# Side-chain swaps in a minibinder against the bacterial UPF0225 protein E1261_15565

Target, UPF0225 protein E1261_15565 (possibly a single domain of it): MLSARCPCGLPATYADCCGALHDGRRTASTAEQLMRSRYSAFVVGDTAYLLRTWHSTTRPPLLELSPNIRWTGLEILATTDGTAFHTEGTVSFRATYRGGSQQENSHFTREHGEWTYVAPAS

Starting binder, 67 residues: QSALEELVERLSKYVKGKLARFFERKGREALEKNPNASAEEIARYMIENDPGAQPFASYLRLAFGIQ

The predicted pose of the binder on its target:
Amino acid sequence: MLSARCPCGLPATYADCCGALHDGRRTASTAEQLMRSRYSAFVVGDTAYLLRTWHSTTRPPLLELSPNIRWTGLEILATTDGTAFHTEGTVSFRATYRGGSQQENSHFTREHGEWTYVAPAS
Amino acid sequence: QSALEELVERLSKYVKGKLARFFERKGREALEKNPNASAEEIARYMIENDPGAQPFASYLRLAFGIQ
């Protein structure tokens, strides 16, 4: 894990990339960074991180991750807004897993100053 | 009442807006693959087989009384 590349696909180790967000050393500066950190949380099974970065209006009452999904990659396709100077944004991505892929355009907003995931945009 | 209408109606107690529309789209897709599915069968399919819906599975479980 110390030398393992971050699951999000950036050229950094997990510890120096999404791991820093998961363990609270940093918070996401942009919607894209949040999205990447949430993908990595799905890969490593960090449900607490997923729940605390979920917008309060859409946060599920319980989160159990599927043991049947083996994530294999992430590609960012597009973004709108979502910069350090915005309060809303979208990130469109393709996440691959053994046997398939999932594509979503995700909506993000700030809640109490921090980026949070709201829901898939249509 | 169709299976899709029942799915949307039951979920409306728990989800609104973009998330409600997401579930309706996913339900329609599932019904296209299994036109005779009940609303509960659609919900169980999404819980078990749809990676995009699985993070929201507890809403489906609440709406249908699934363990």

The binder's second helix lies against target T58, H107, A119 and P120. A binder loop meets a largely aromatic patch including target F42, W54, Y97 and Y117, and the fourth helix follows the target loop from T58 to L62.

All structures and binding effects here are computed, not measured. Each variant is compared with its parent, the best design up to that point. Residues are the binder's unless assigned to the target.

## F to W at position 22, R to E at position 25

In the second helix, F22 rests on target P120 and R25 grazes target S122. When W and E replace them, predicted binding declines. W22 still meets the proline, but E25 makes no lasting contact and K18 leaves target H107. Either the larger ring or the reversed charge could be responsible.

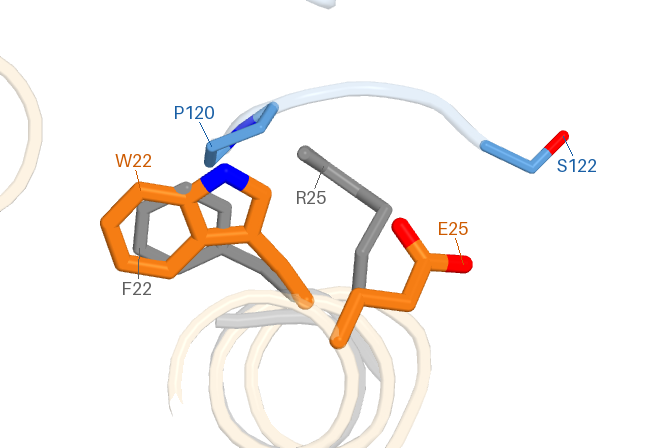
F to W at 22 and R to E at 25 near target P120 and S122, with old side chains gray, new ones orange and target residues blue. Here and below, any dashes link polar atoms that lie close in one sampled model; a bond that most other predictions lack is treated as absent in the text.

## L to W at position 62

L62, in the fourth helix, only brushes target P61. Introduced into this binder, W is a large setback for predicted binding. The indole does pack against that proline, so the contacts do not explain the loss.

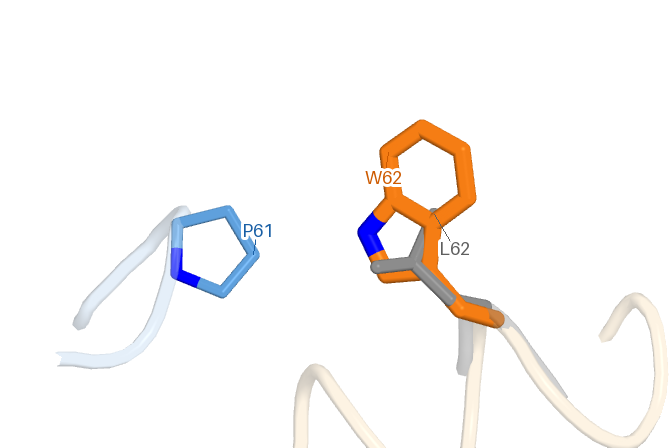
L to W at 62 beside target P61.

## K to I at position 18

K18, in the second helix, leans on target H107. Incorporating I here is expected to boost affinity. I18 keeps the histidine and adds target A119, P120 and A121, while P51, F56 and Y59 also gain contacts. A branched hydrocarbon probably suits this mostly nonpolar patch better than a flexible, charged lysine. This variant becomes the parent.

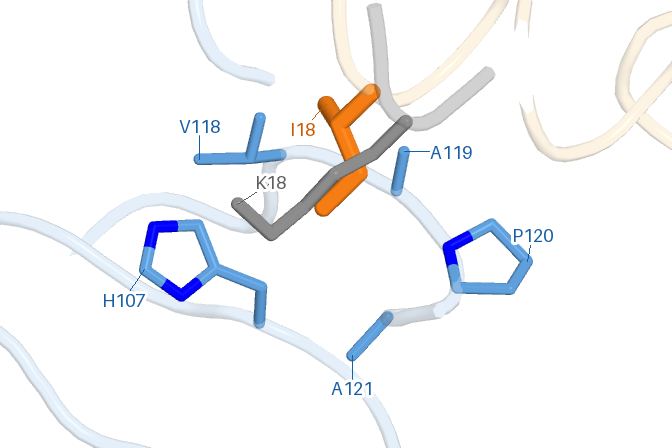
K to I at 18 with target H107 and V118 to A121.

## L to V at position 19, F to R at position 22, P to Y at position 51

L19 in the second helix contacts target T58 and A119, F22 covers target P120, and loop residue P51 touches target I69, Y97 and Q102. Predicted affinity following the three swaps turns out far lower. No reliable binding arrangement emerges, and the damage cannot be assigned to one swap.

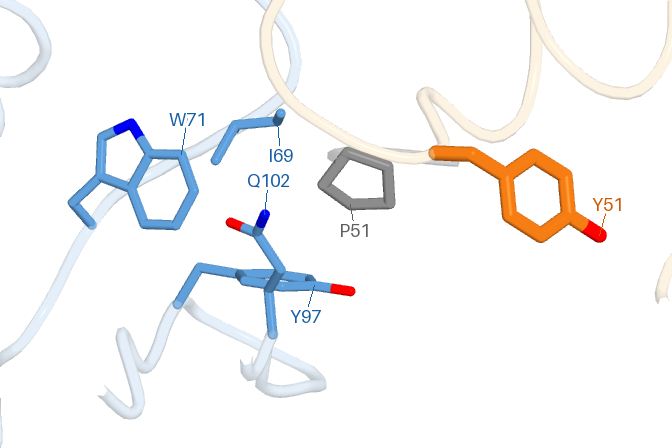
P to Y at 51, laid onto the parent's pose, with target I69, W71, Y97 and Q102.

## I to A at position 18, R to M at position 25, Y to F at position 59

I18 spans target H107 and A119 to A121, and R25 hydrogen-bonds to the backbone of target A121. Y59, in the fourth helix, lies along target T58 to P61 and bonds to the backbone of target T58 and R59. Applied to the parent, these swaps disfavor modelled binding. A18 scarcely reaches the target, M25 has no stable partner, and F59 keeps the packing without the hydrogen bonds. Any of these losses may contribute.

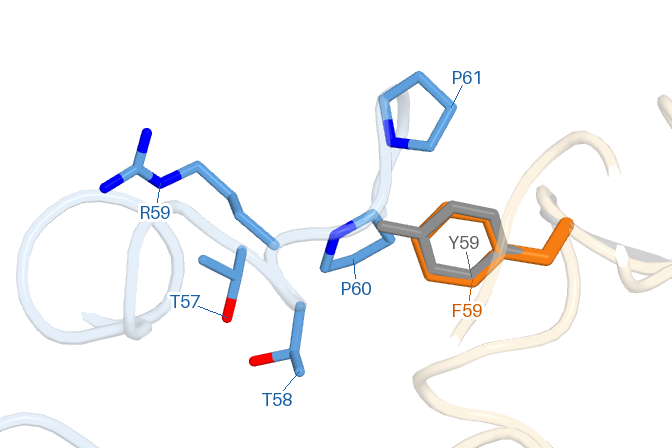
Y to F at 59 against target T57 to P61.

## Y to F at position 59

This swap alone removes the hydroxyl from a tyrosine that bonds to the backbone of target T58 and R59. It appears to impair predicted binding. F59 still lies along target T58 to P61, so the lost hydrogen bonds are the likely cost.

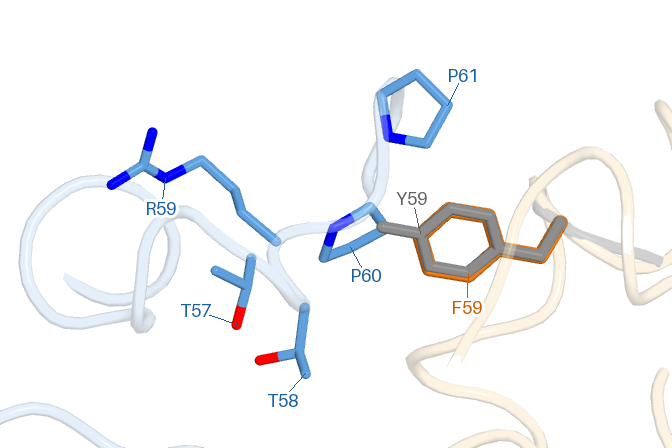
Y to F at 59 beside target T57 to P61.

## L to I at position 19

L19 sits against target T58 and A119. When I takes its place, computed binding declines sharply. I19 retains only target T58, and I18 loses target H107 and A119, although Q54 gains contacts with target L65 and S66. Branching nearer the backbone plausibly changes how the helix seats.

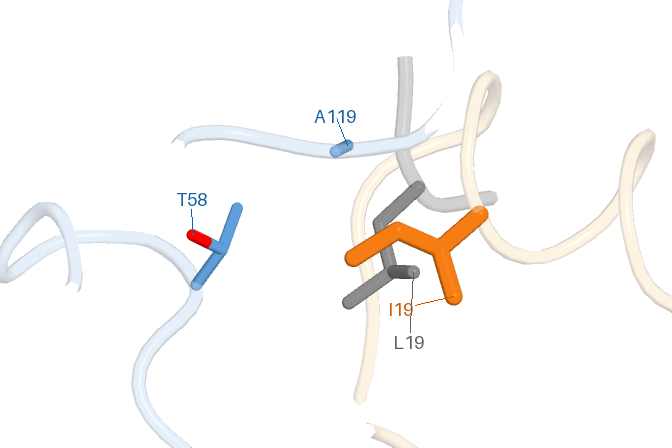
L to I at 19 with target T58 and A119.

## I to Y at position 18, F to Y at position 22, L to S at position 62

I18 covers target H107 and A119 to A121, F22 meets target P120, and L62 skims target P61. Introduced together, the swaps are a major setback for predicted binding. The model cannot place this binder with confidence. Crowding by the tyrosines is possible, but no swap is isolated.

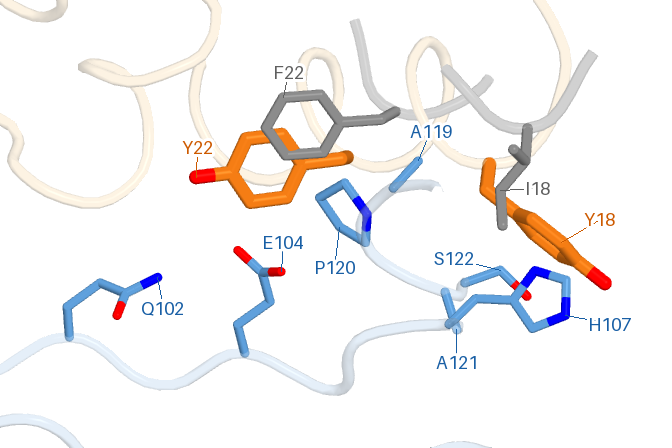
I to Y at 18 and F to Y at 22 near target Q102, E104, H107 and A119 to S122.

## P to W at position 55, S to W at position 58, L to F at position 62

Loop residue P55 nestles against target F42 and W54. In the fourth helix, S58 contacts target P61 and L62, bonding to the latter's backbone, and binder L62 grazes target P61. Incorporating the three aromatics is predicted to reduce affinity greatly. No dependable pose is found, perhaps because large rings do not fit where small residues sat.

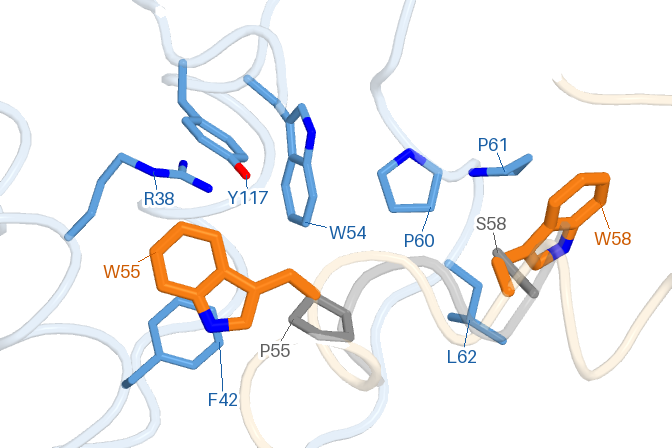
P to W at 55 and S to W at 58 among target R38, F42, W54, P60 to L62 and Y117.

## F to K at position 22, R to F at position 25, F to V at position 56

F22 meets target P120, R25 bonds to the backbone of target A121, and loop residue F56 contacts target W54, Y117, A119 and P120. Computed affinity following these swaps turns out much lower. The binder's placement becomes uncertain. Removing both rings from around target P120 may contribute.

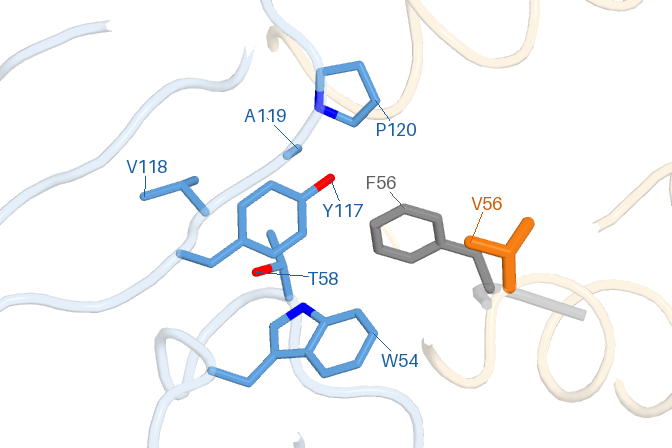
F to V at 56, laid onto the parent's pose, with target W54, T58 and Y117 to P120.

## Y to D at position 59

Y59 supplies both packing and backbone hydrogen bonds along target T58 to P61. Applied to the parent, D strongly disfavors predicted binding. No convincing complex forms. Since F is less costly, the ring probably matters more than the hydroxyl, and a short, charged carboxylate is a poor substitute against prolines.

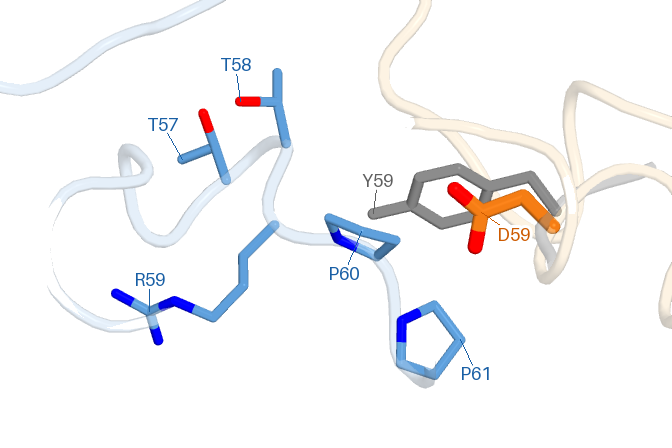
Y to D at 59, laid onto the parent's pose, with target T57 to P61.

## P to S at position 55

P55 touches the rings of target F42 and W54. The swap to S appears to impair modelled binding. S55 keeps only target W54, and Q54 loses a hydrogen bond to the backbone of target E64. Proline likely offers both a nonpolar face and a stiffer loop.

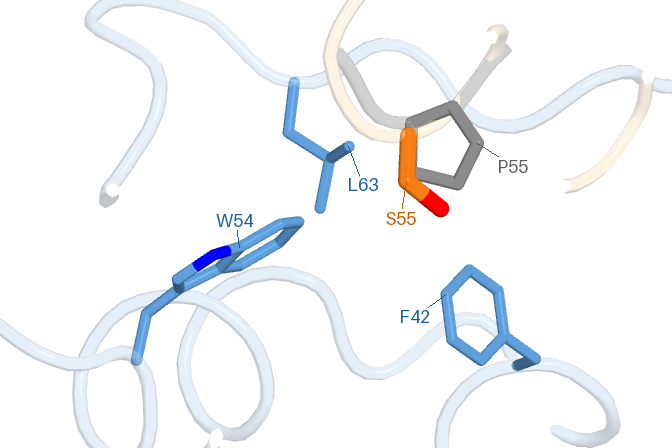
P to S at 55 with target F42, W54 and L63.

## G to A at position 27, Y to F at position 59

G27, in the second helix, has no regular target contact, while Y59 packs and hydrogen-bonds along the target loop. When both swaps are introduced, predicted binding improves. A27 stays off the target, F59 again keeps only the packing, and R25 gains contact with target S122. Because F59 alone hurts this same parent, the gain points to A27, which may stabilize the helix. Both swaps are carried forward.

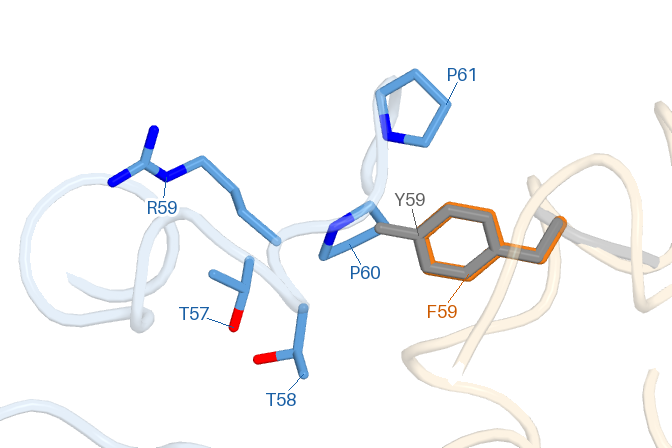
Y to F at 59 alongside target T57 to P61.

## L to M at position 19

L19 still bridges target T58 and A119. Introduced into this binder, M is a setback for computed binding. Like isoleucine, it keeps target T58 but misses A119, suggesting that leucine's shape matters beyond its hydrophobicity.

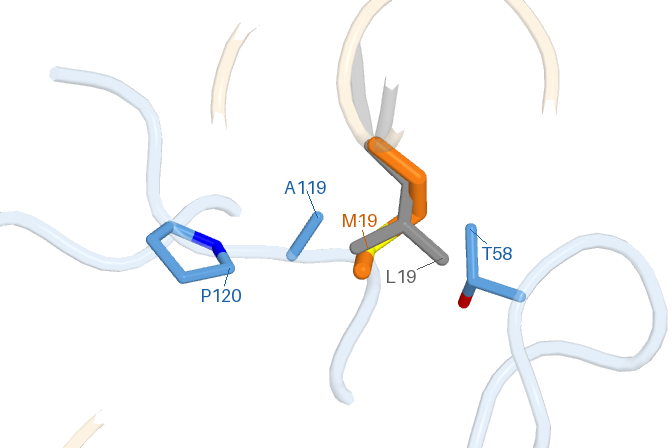
L to M at 19 with target T58, A119 and P120.

## I to L at position 18, N to D at position 36, S to T at position 38

I18 contacts target H107 and A119 to A121, whereas loop residues N36 and S38 lie off the interface. Incorporating these swaps is expected to leave affinity about the same. L18 touches only target H107, the loop swaps add no contacts, and R25 leaves target S122. Isoleucine's wider reach therefore seems dispensable. The parent is retained.

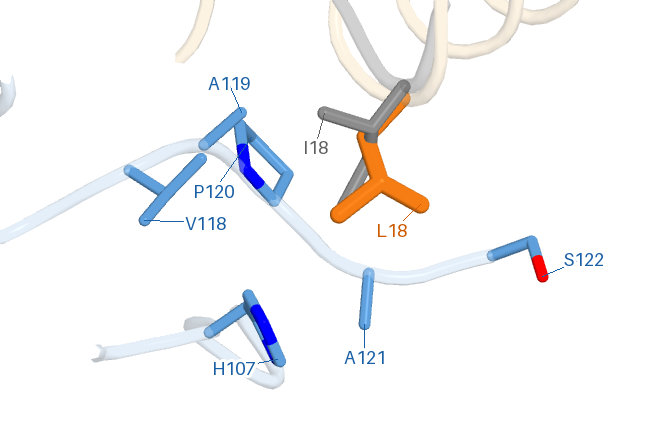
I to L at 18 with target H107 and V118 to S122.

## F to R at position 22

F22 presents its ring to target P120. Predicted affinity following the swap to R turns out far lower. R22 still touches the proline and hydrogen-bonds to target Y117, but the binder shifts. Despite new contacts elsewhere, I18 loses target H107 and A119, and L19 loses target T58. The phenyl ring probably helps hold this helix in register.

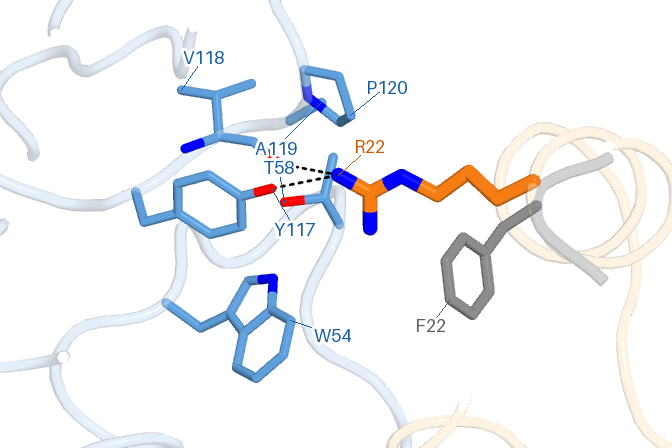
F to R at 22, with the old binder laid onto the new pose, near target W54, T58 and Y117 to P120.

## P to D at position 55, F to Y at position 56, S to A at position 58

P55 meets target F42 and W54, F56 meets target W54, Y117 and P120, and S58 bonds to the backbone of target L62. Applied to the parent, the swaps heavily disfavor modelled binding. No trustworthy pose results. A charge beside aromatic rings and the loss of serine's hydroxyl are plausible but unseparated causes.

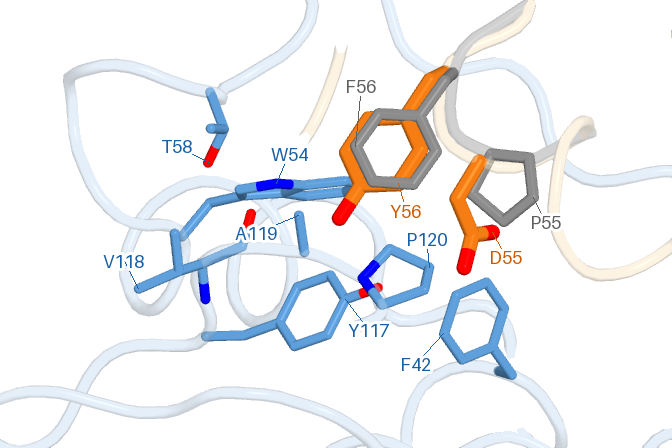
F to Y at 56 and P to D at 55, laid onto the parent's pose, with target F42, W54, T58 and Y117 to P120.

## I to L at position 18, A to Y at position 37, F to H at position 56

I18 spans target H107 and A119 to A121, loop residue A37 is off the interface, and F56 contacts target W54, Y117 and P120. Together the swaps appear to improve predicted binding. L18 keeps only target H107, H56 keeps only target Y117, Y37 has no stable partner, and P55 loses target W54. These thinner contacts do not account for the gain, and no single swap can be credited. All three are kept.

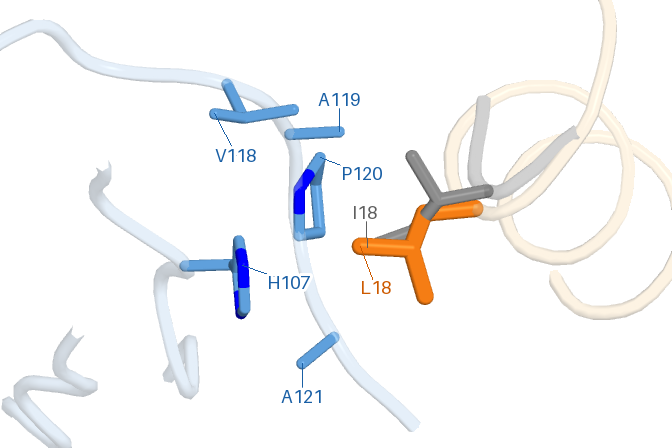
I to L at 18 with target H107 and V118 to A121.

## The resulting design and the target's preferences

The last variant is the best overall: QSALEELVERLSKYVKGLLARFFERKAREALEKNPNYSAEEIARYMIENDPGAQPHASFLRLAFGIQ

It differs from the start at L18, A27, Y37, H56 and F59. Its predicted binding is far better, and its interface is modelled with confidence.

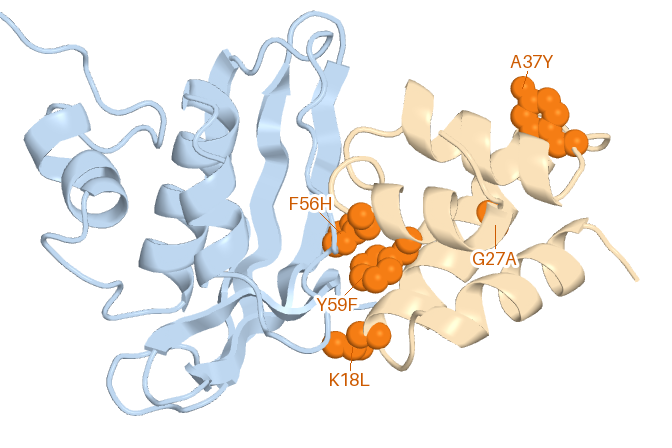
The final complex, with the target pale blue, the binder pale orange and side chains that differ from the start as orange spheres.

The predictions favor a mostly nonpolar interface with closely fitted side chains. The second helix does best with I or L at 18 against target H107, L at 19 across target T58 and A119, and F at 22 on target P120. Behind that face, A is preferred to G at 27.

In the loop, the best design keeps P51 on target I69 and Y97, Q54 bonded to the backbone of target E64, and P55 on target F42. Position 56 accommodates F or H against target Y117. In the fourth helix, the small S58 bonds to the backbone of target L62, though it is never varied alone. Position 59 needs a ring along target T58 to P61, with Y ahead of F when compared directly.

The predictions argue against R at 22, D at 59, I or M at 19, S at 55 and W at 62. Added bulk or additional contacts do not by themselves improve predicted binding to this target.